Substitutions in a minibinder against a MarR family regulator

The target was a MarR family winged helix-turn-helix transcriptional regulator from Oscillospiraceae.

Target sequence: MEQERVKFWEVWGQSDALYEEWANAHGLSSTQLFVFYALDQRKGITQKMLAEYTGIPKQTINNAVRSLKSEEYIVLSTECSDRREKQVVLTEKGRAYSKELLIPLYDLEERVFEIMGEERVRQLIHSAMLFNTIFEKEMNRGKKGNEHKIE

Starting binder: SKELERELKRLLAKASPLFSEKMAIEAKIVKVRNAGSSPKNKKKLKKYRKQLKKVKKKISKTVDKIMDVQEKLNAQ

The predicted pose of the binder on its target:
Amino acid sequence: MEQERVKFWEVWGQSDALYEEWANAHGLSSTQLFVFYALDQRKGITQKMLAEYTGIPKQTINNAVRSLKSEEYIVLSTECSDRREKQVVLTEKGRAYSKELLIPLYDLEERVFEIMGEERVRQLIHSAMLFNTIFEKEMNRGKKGNEHKIE
Amino acid sequence: SKELERELKRLLAKASPLFSEKMAIEAKIVKVRNAGSSPKNKKKLKKYRKQLKKVKKKISKTVDKIMDVQEKLNAQ
Repeated sequence: MEQERVKFWEVWGQSDALYEEWANAHGLSSTQLFVFYALDQRKGITQKMLAEYTGIPKQTINNAVRSLKSEEYIVLSTECSDRREKQVVLTEKGRAYSKELLIPLYDLEERVFEIMGEERVRQLIHSAMLFNTIFEKEMNRGKKGNEHKIE
Repeated sequence: SKELERELKRLLAKASPLFSEKMAIEAKIVKVRNAGSSPKNKKKLKKYRKQLKKVKKKISKTVDKIMDVQEKLNAQ
């Protein structure tokens, strides 16, 4: 018996695998790719914020950041210490590498979205947002539903 | 019933612009954060975060209604 949750899980996994394949072809893990992607979009981001933004576990993000730091692509900065955590900042080497890495990826993503068409892309994004909203509500209701409610 | 299906369609159509509004506010927050942490930018962030909270609440209420209508449709 085929179920929508199994189909969804498999399709989502196939999308993850495509990004993994792109990253591996460039000598990176998908986590490292997503760190570069996030740093290109956001300034002043900490390792905690990277984990929140990407949805990747904090320890996995920390490992990727350590690896990128050892290759001198990033540094950890305390110039804005009002956040109590160091910010992940691209070096000049990291910025140059990030540009060469991400421009072809952005071009690929834009071609895919163009072929899908504006309406389909909008519906995909809105359906995902609806899924996330319902999932969160059902997950929290499950916690409350397991509690014995006092009259 | 046709009334429940019409109501579901109306609620989904109401949710779409709210999702778009949420994304637009989130984009503004990113842009202000990227511009730095000046006192002016901190005020903008506080304003946008308040707007974001309001639109999230509207989305949550609309989705609650969608879930209620869908539950009734599934019970048919």

Every structure and binding outcome here came from computation rather than measurement.

1. The first mutant changed binder Gln51 to Glu, Ser60 to Asp and Val63 to Thr. On helix 2, Gln51 had no lasting contact, Ser60 hydrogen-bonded to target Lys137, and Val63 lay against target Leu130, Thr133 and Lys137. Predicted association was disfavored relative to the start, which remained the current lead. Asp60 formed a salt bridge with Lys137, but Thr63 lost Leu130, suggesting that a hydroxyl suited this nonpolar spot poorly.

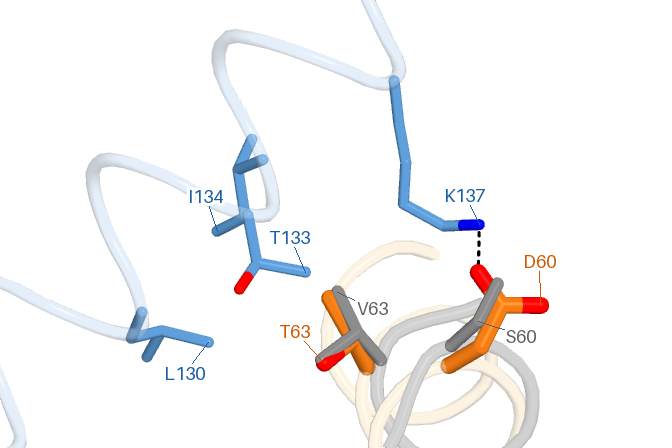
Val63 to Thr and Ser60 to Asp near target Leu130 and Lys137, with old side chains gray, new ones orange and target residues blue. These views use one predicted model apiece and draw its polar contacts as dashes; the description keeps to bonds found in a majority of the models.

2. Binder Ser16 went to Glu and Asp64 to Lys. Ser16, on helix 1, had grazed target Arg122 and His126, while Asp64 formed a salt bridge with target Lys137. Modelled binding suffered greatly. Glu16 rested against His126, but Lys64 hardly reached Lys137. Replacing an attractive pair with like charges was the likely cost.

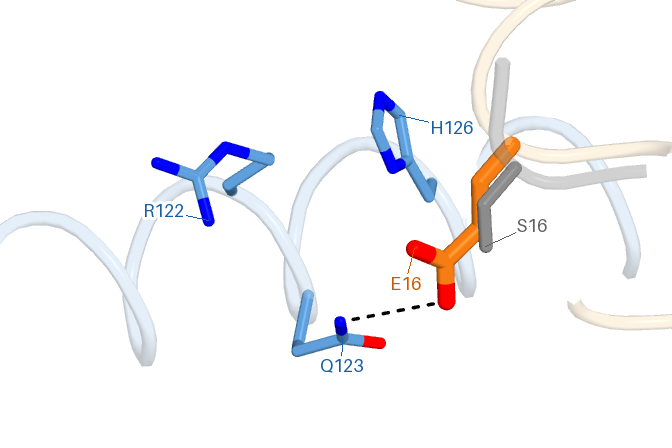
Ser16 to Glu near target Arg122, Gln123 and His126.

3. Binder Lys9 went to Ala, Ala24 to Ser and Val30 to Ile, all on helix 1. Only Val30 had a steady partner, target Arg42. These substitutions left predicted affinity about as it was and were not kept. Ile30 still leaned on Arg42, so its extra methyl group apparently added little.

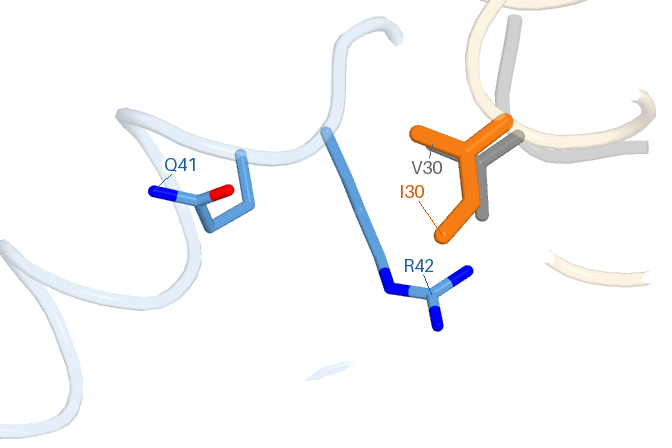
Val30 to Ile near target Gln41 and Arg42.

4. This mutant changed binder Phe19 to Asn, Arg33 to Gln and Lys42 to Arg. On helix 1, Phe19 had nestled against target His126, Met129 and Leu130, and Arg33 brushed target Met49; binder Lys42 had no stable partner. Computed association was strongly disfavored relative to the current lead. No reliable bound arrangement emerged, plausibly because a small amide could not cover the patch that the phenyl ring had.

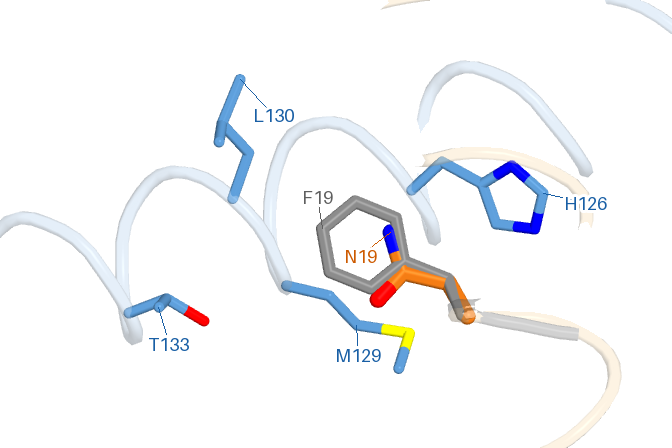
Phe19 to Asn, overlaid on the earlier pose, near target His126, Met129 and Leu130.

5. Binder Ser20 went to Asn, Asn34 to His and Ser37 to Val. On helix 1, Ser20 had hydrogen-bonded to target His126, and Asn34 to the backbone of target Gln41 and Lys43; Ser37, in the loop, had no regular contact. Predicted binding suffered badly. The binder shifted: His34 met target Gly44 and Gln87, Val37 reached target Ser81 and Asp82, and Asn20 only skimmed His126. Binder Met23 and Met67 lost target Ile125 and Glu138, respectively, so the new contacts seemingly came at the expense of helix packing.

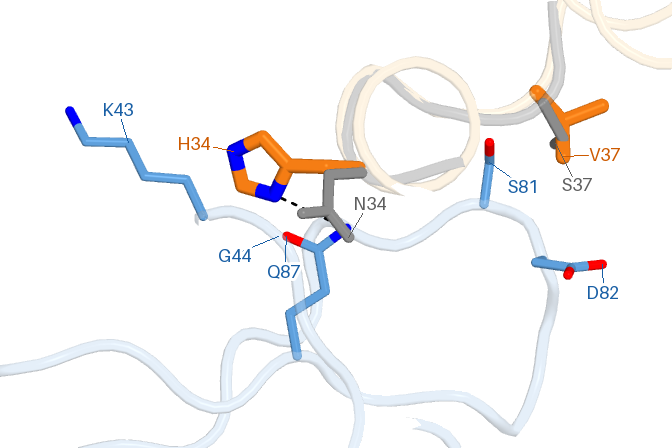
Asn34 to His and Ser37 to Val near target Gly44, Ser81, Asp82 and Gln87, with the old binder overlaid on the new pose.

6. Binder Ser20 went to Leu, Ile59 to Leu and Asp64 to Lys. Ser20 had bonded to target His126, Ile59 grazed target Thr133, and Asp64 paired with target Lys137. The combination sharply weakened expected affinity. The binder could not be placed with confidence, perhaps because both helices had given up a polar anchor.

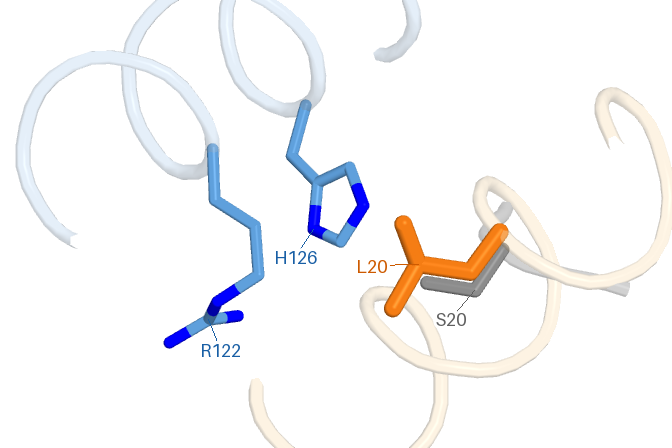
Ser20 to Leu, overlaid on the earlier pose, near target Arg122 and His126.

7. Binder Glu3, which had no steady contact, went to Pro, and Ser20, hydrogen-bonded to target His126, went to Glu. Predicted association was favored over the start, and this mutant became the current lead. Glu20 kept the hydrogen bond and also lay against His126. Its longer reach, and its negative charge near target Arg122, may have helped, although the effect of Pro3 was not separated.

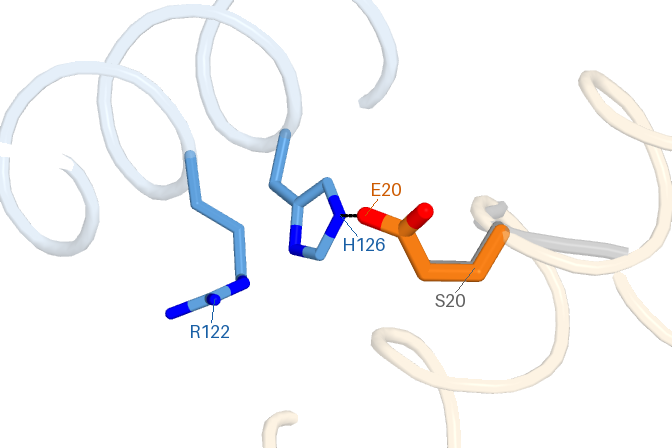
Ser20 to Glu near target Arg122 and His126.

8. Binder Leu12 went to Met, Phe19 to Leu and Val63 to Thr. Each had touched target Leu130, Leu12 only lightly. Modelled binding suffered severely, and no dependable pose was found. Leucine kept position 19 hydrophobic, but a smaller side chain there and a more polar one at 63 probably undermined their shared patch.

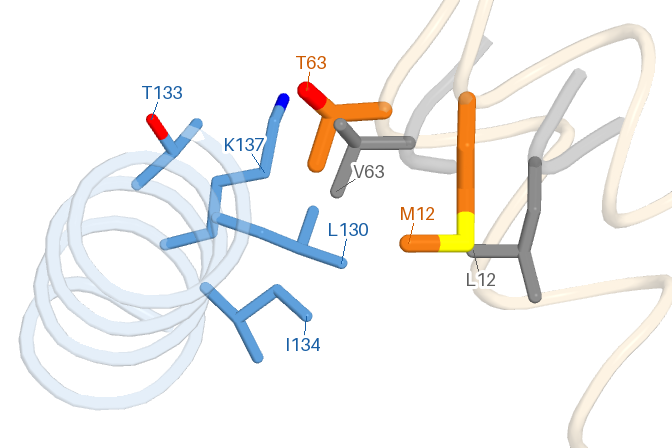
Val63 to Thr and Leu12 to Met near target Leu130, Thr133 and Lys137.

9. Binder Leu12 went to His, Phe19 to Val and Arg33 to Gln. Phe19 had covered target His126, Met129 and Leu130, while Leu12 and Arg33 brushed target Leu130 and Met49, respectively. These substitutions greatly weakened predicted affinity. The pose was uncertain, but short, branched valine was presumably unable to fill the ring's space.

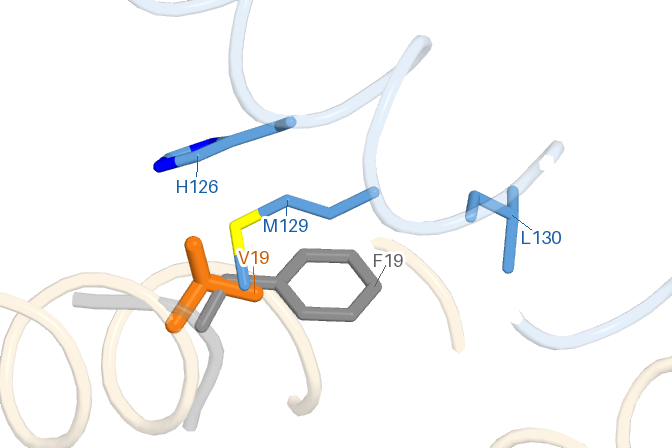
Phe19 to Val near target His126, Met129 and Leu130.

10. Binder Phe19 went to Ser and Lys22 to Phe. Lys22 had only grazed target Met129, part of the patch under Phe19. Computed association was heavily disfavored relative to the current lead. Ser19 kept target His126 and Met129 but lost Leu130, and binder Ser16 and Glu20 lost their hydrogen bonds to His126. Phe22 scarcely met Met129. Neither the relocated ring nor a new salt bridge from binder Glu71 to target Arg141 appeared to compensate.

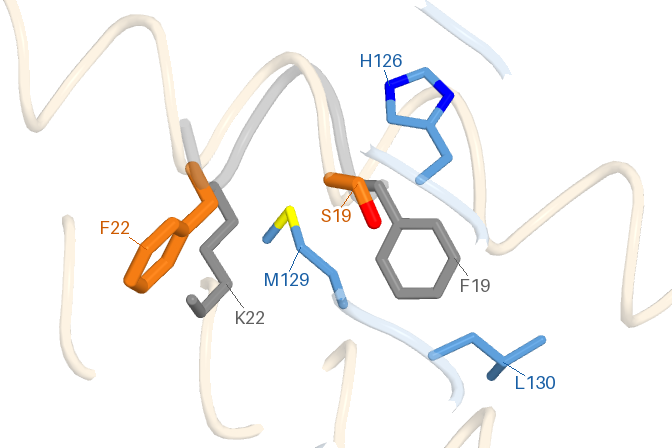
Phe19 to Ser and Lys22 to Phe near target His126, Met129 and Leu130.

11. Binder Lys31 went to Arg on helix 1, and Lys44 to Leu on helix 2. Neither lysine had consistently touched the target. Predicted binding was essentially unaffected, and the current lead stayed. The replacements also found no partner, which probably explained the tolerance.

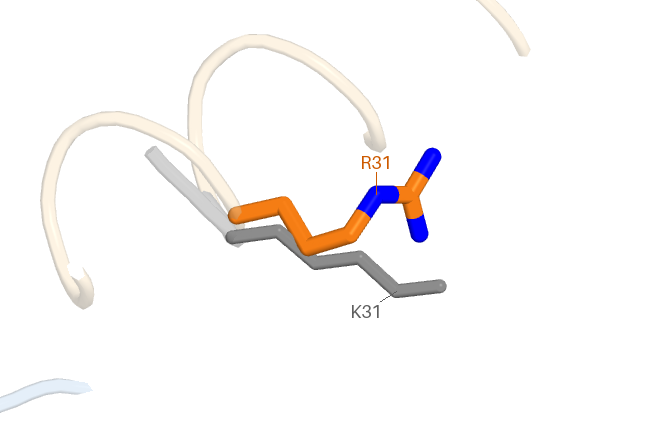
Lys31 to Arg, with no target residue close enough to draw.

12. Binder Met23 went to Trp, Asn34 to Ser and Glu71 to Ser. Met23 had rested on target Ile125 and Met129, Asn34 held the backbone of target Gln41 and Lys43, and Glu71 had no lasting contact. The substitutions weakened expected affinity. In a shifted pose, Trp23 merely brushed target Arg42 and Met129, while Ser34 bonded to target Lys43, Gly44 and Gln87. The rigid indole may have fitted poorly where flexible methionine had settled.

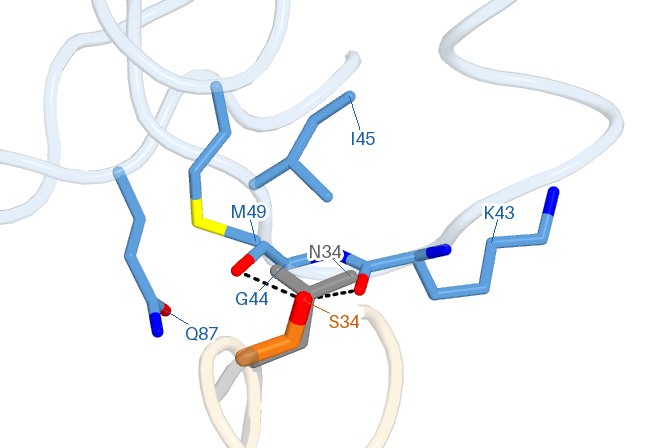
Asn34 to Ser near target Lys43, Gly44 and Gln87, with the old binder overlaid on the new pose.

13. Binder Asn34 went to Glu, Ser60 to Glu and Val63 to Ser. Asn34 had bonded to the target backbone, Ser60 to target Lys137, and Val63 sat against target Leu130, Thr133 and Lys137. Predicted association was strongly disfavored relative to the current lead, with no trustworthy pose. Losing both the amide's hydrogen-bond donor and valine's nonpolar surface was a plausible cause.

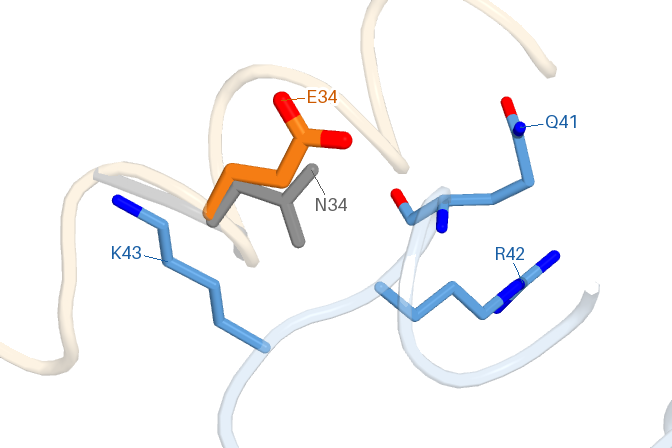
Asn34 to Glu, overlaid on the earlier pose, near target Gln41, Arg42 and Lys43.

14. Binder Lys22 went to Gln, Ala27 to Arg and Arg33 to Glu. Lys22 had grazed target Met129, Arg33 had grazed target Met49, and Ala27 had no steady partner. Modelled binding improved, making this mutant the current lead. Glu33 formed a salt bridge with target Arg42, while contacts at 22 and 27 were unchanged. The new charge pair was therefore the likeliest contributor, though it was not tested alone.

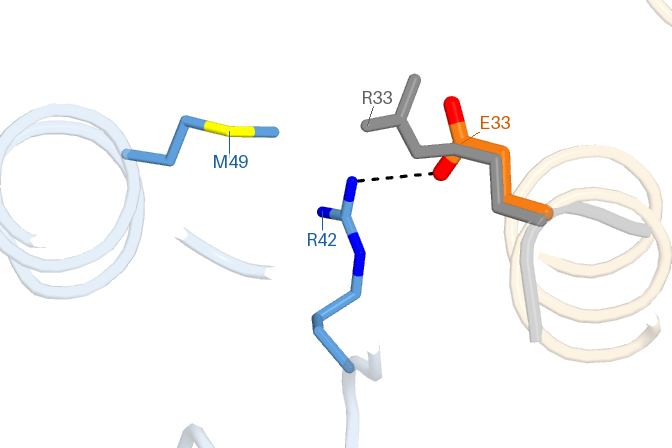
Arg33 to Glu near target Arg42 and Met49.

15. Binder Phe19 went to Arg, Val63 to Thr and Asp64 to Trp. Phe19 and Val63 had shared target Leu130, and Asp64 had paired with target Lys137. Together the changes greatly weakened computed affinity. The binder's placement was unresolved; likely liabilities included putting a charge on a largely nonpolar patch and removing the acid beside Lys137.

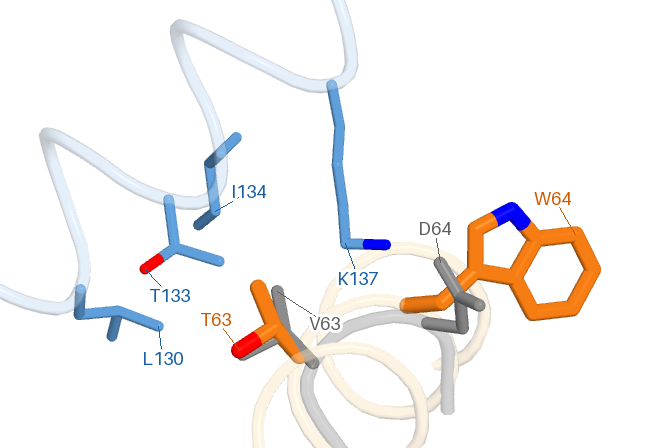
Val63 to Thr and Asp64 to Trp, overlaid on the earlier pose, near target Leu130, Thr133 and Lys137.

16. Binder Pro17 went to Ala in helix 1, Ser37 to Pro in the loop and Val69 to Thr in helix 2. None had steadily touched the target. Predicted association was favored over the current lead, which this mutant replaced. The new residues made no lasting contacts either, but binder Ser16 now nestled against target His126. Contacts explained little here; removing a helical proline or stiffening the loop may have helped indirectly.

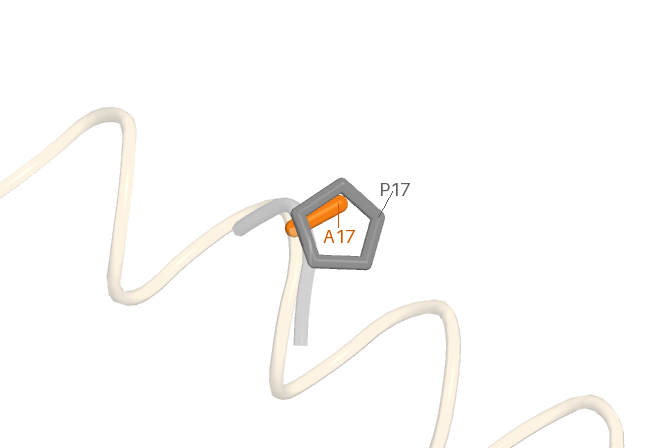
Pro17 to Ala, with no target residue near enough to show.

17. Binder Ser16 went to Ala and Phe19 to Tyr. Ser16 had hydrogen-bonded to target His126, and Phe19 covered target His126, Met129 and Leu130. Expected binding was about the same, so neither substitution was kept. Ala16 touched His126 without the bond, and binder Glu20 gained contact with target Arg122. Tyr19 stayed on Met129 and Leu130 and hydrogen-bonded to target Thr133 and the Met129 backbone. The ring seemingly preserved the main packing while polar gains and losses balanced.

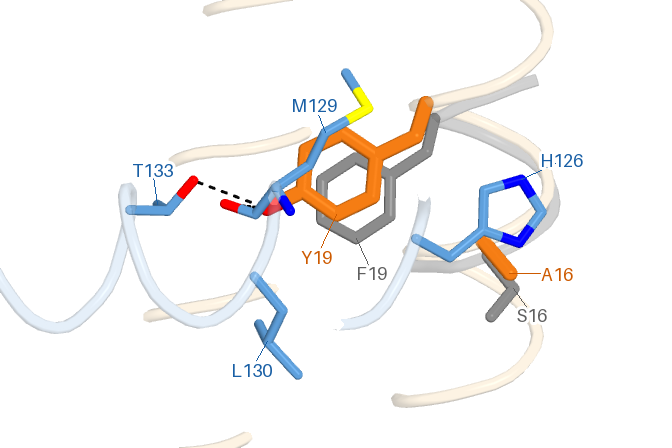
Phe19 to Tyr and Ser16 to Ala near target His126, Met129, Leu130 and Thr133.

18. Binder Glu20 went to Met and Glu33 to Arg. These acids had engaged target His126 and Arg42, respectively. Replacing them weakened predicted affinity. Met20 touched His126 without a hydrogen bond, Arg33 turned to target Met49 and the Gly44 backbone, and binder Met23 lost target Ile125. The new contacts apparently did not repay the loss of the carboxylates.

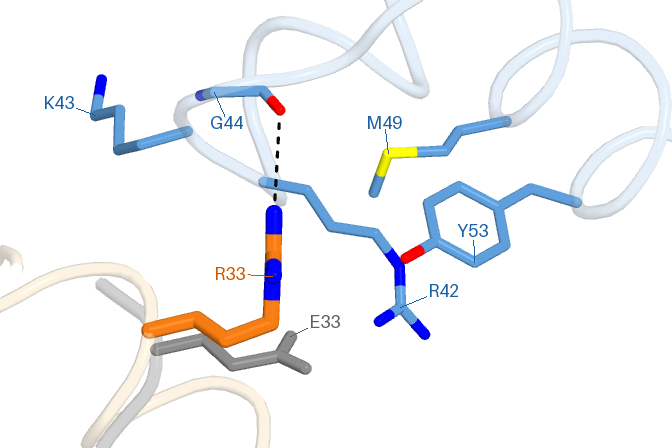
Glu33 to Arg near target Arg42, Gly44 and Met49.

19. Binder Leu12 went to Phe and Glu20 to Lys. Leu12 had skimmed target Leu130, and Glu20 had bonded to target His126. Computed association was strongly disfavored relative to the current lead. Phe12 settled onto Leu130 while binder Val63 lost it, and Lys20 hardly met His126. Binder Ser16 traded packing on His126 for a hydrogen bond to target Arg122. Lysine may have been repelled by Arg122, and the new ring may have displaced Val63.

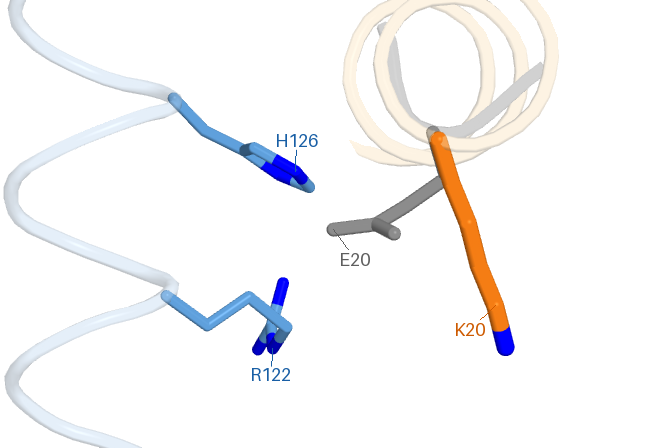
Glu20 to Lys near target Arg122 and His126.

The best design was mutant 16, predicted to bind far better than the start, with a confidently modelled interface. It carried Glu3 to Pro, Pro17 to Ala, Ser20 to Glu, Lys22 to Gln, Ala27 to Arg, Arg33 to Glu, Ser37 to Pro and Val69 to Thr.

Final binder: SKPLERELKRLLAKASALFEEQMAIERKIVKVENAGPSPKNKKKLKKYRKQLKKVKKKISKTVDKIMDTQEKLNAQ

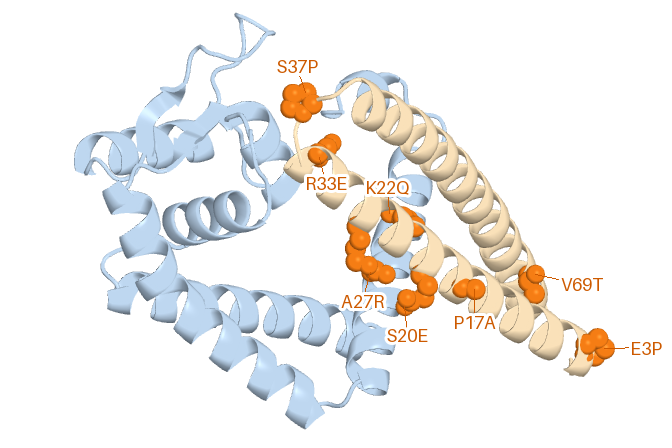
The final complex, with the target pale blue, the binder pale orange and side chains that differ from the start as orange spheres.

The predictions favored a nonpolar center on the target's helical surface: an aromatic ring, Phe or Tyr, at binder position 19 over target Met129 and Leu130, flanked by binder Met23 on target Ile125 and Met129 and binder Val63 on target Leu130 and Thr133. Around it they favored acids at binder positions 20, 33 and 64, facing target His126, Arg42 and Lys137, respectively. The best design also kept binder Asn34 on the target's loop backbone, binder Ser16 at His126, and binder Ser60 and Met67 at Lys137, while Val or Ile served at binder position 30.

The disfavored binders carried nonaromatic residues at 19, polar ones at 63, lysine at 20 or 64, tryptophan at 23 or 64, or replacements for Asn34. Because substitutions always came in groups, each of these preferences remained an inference.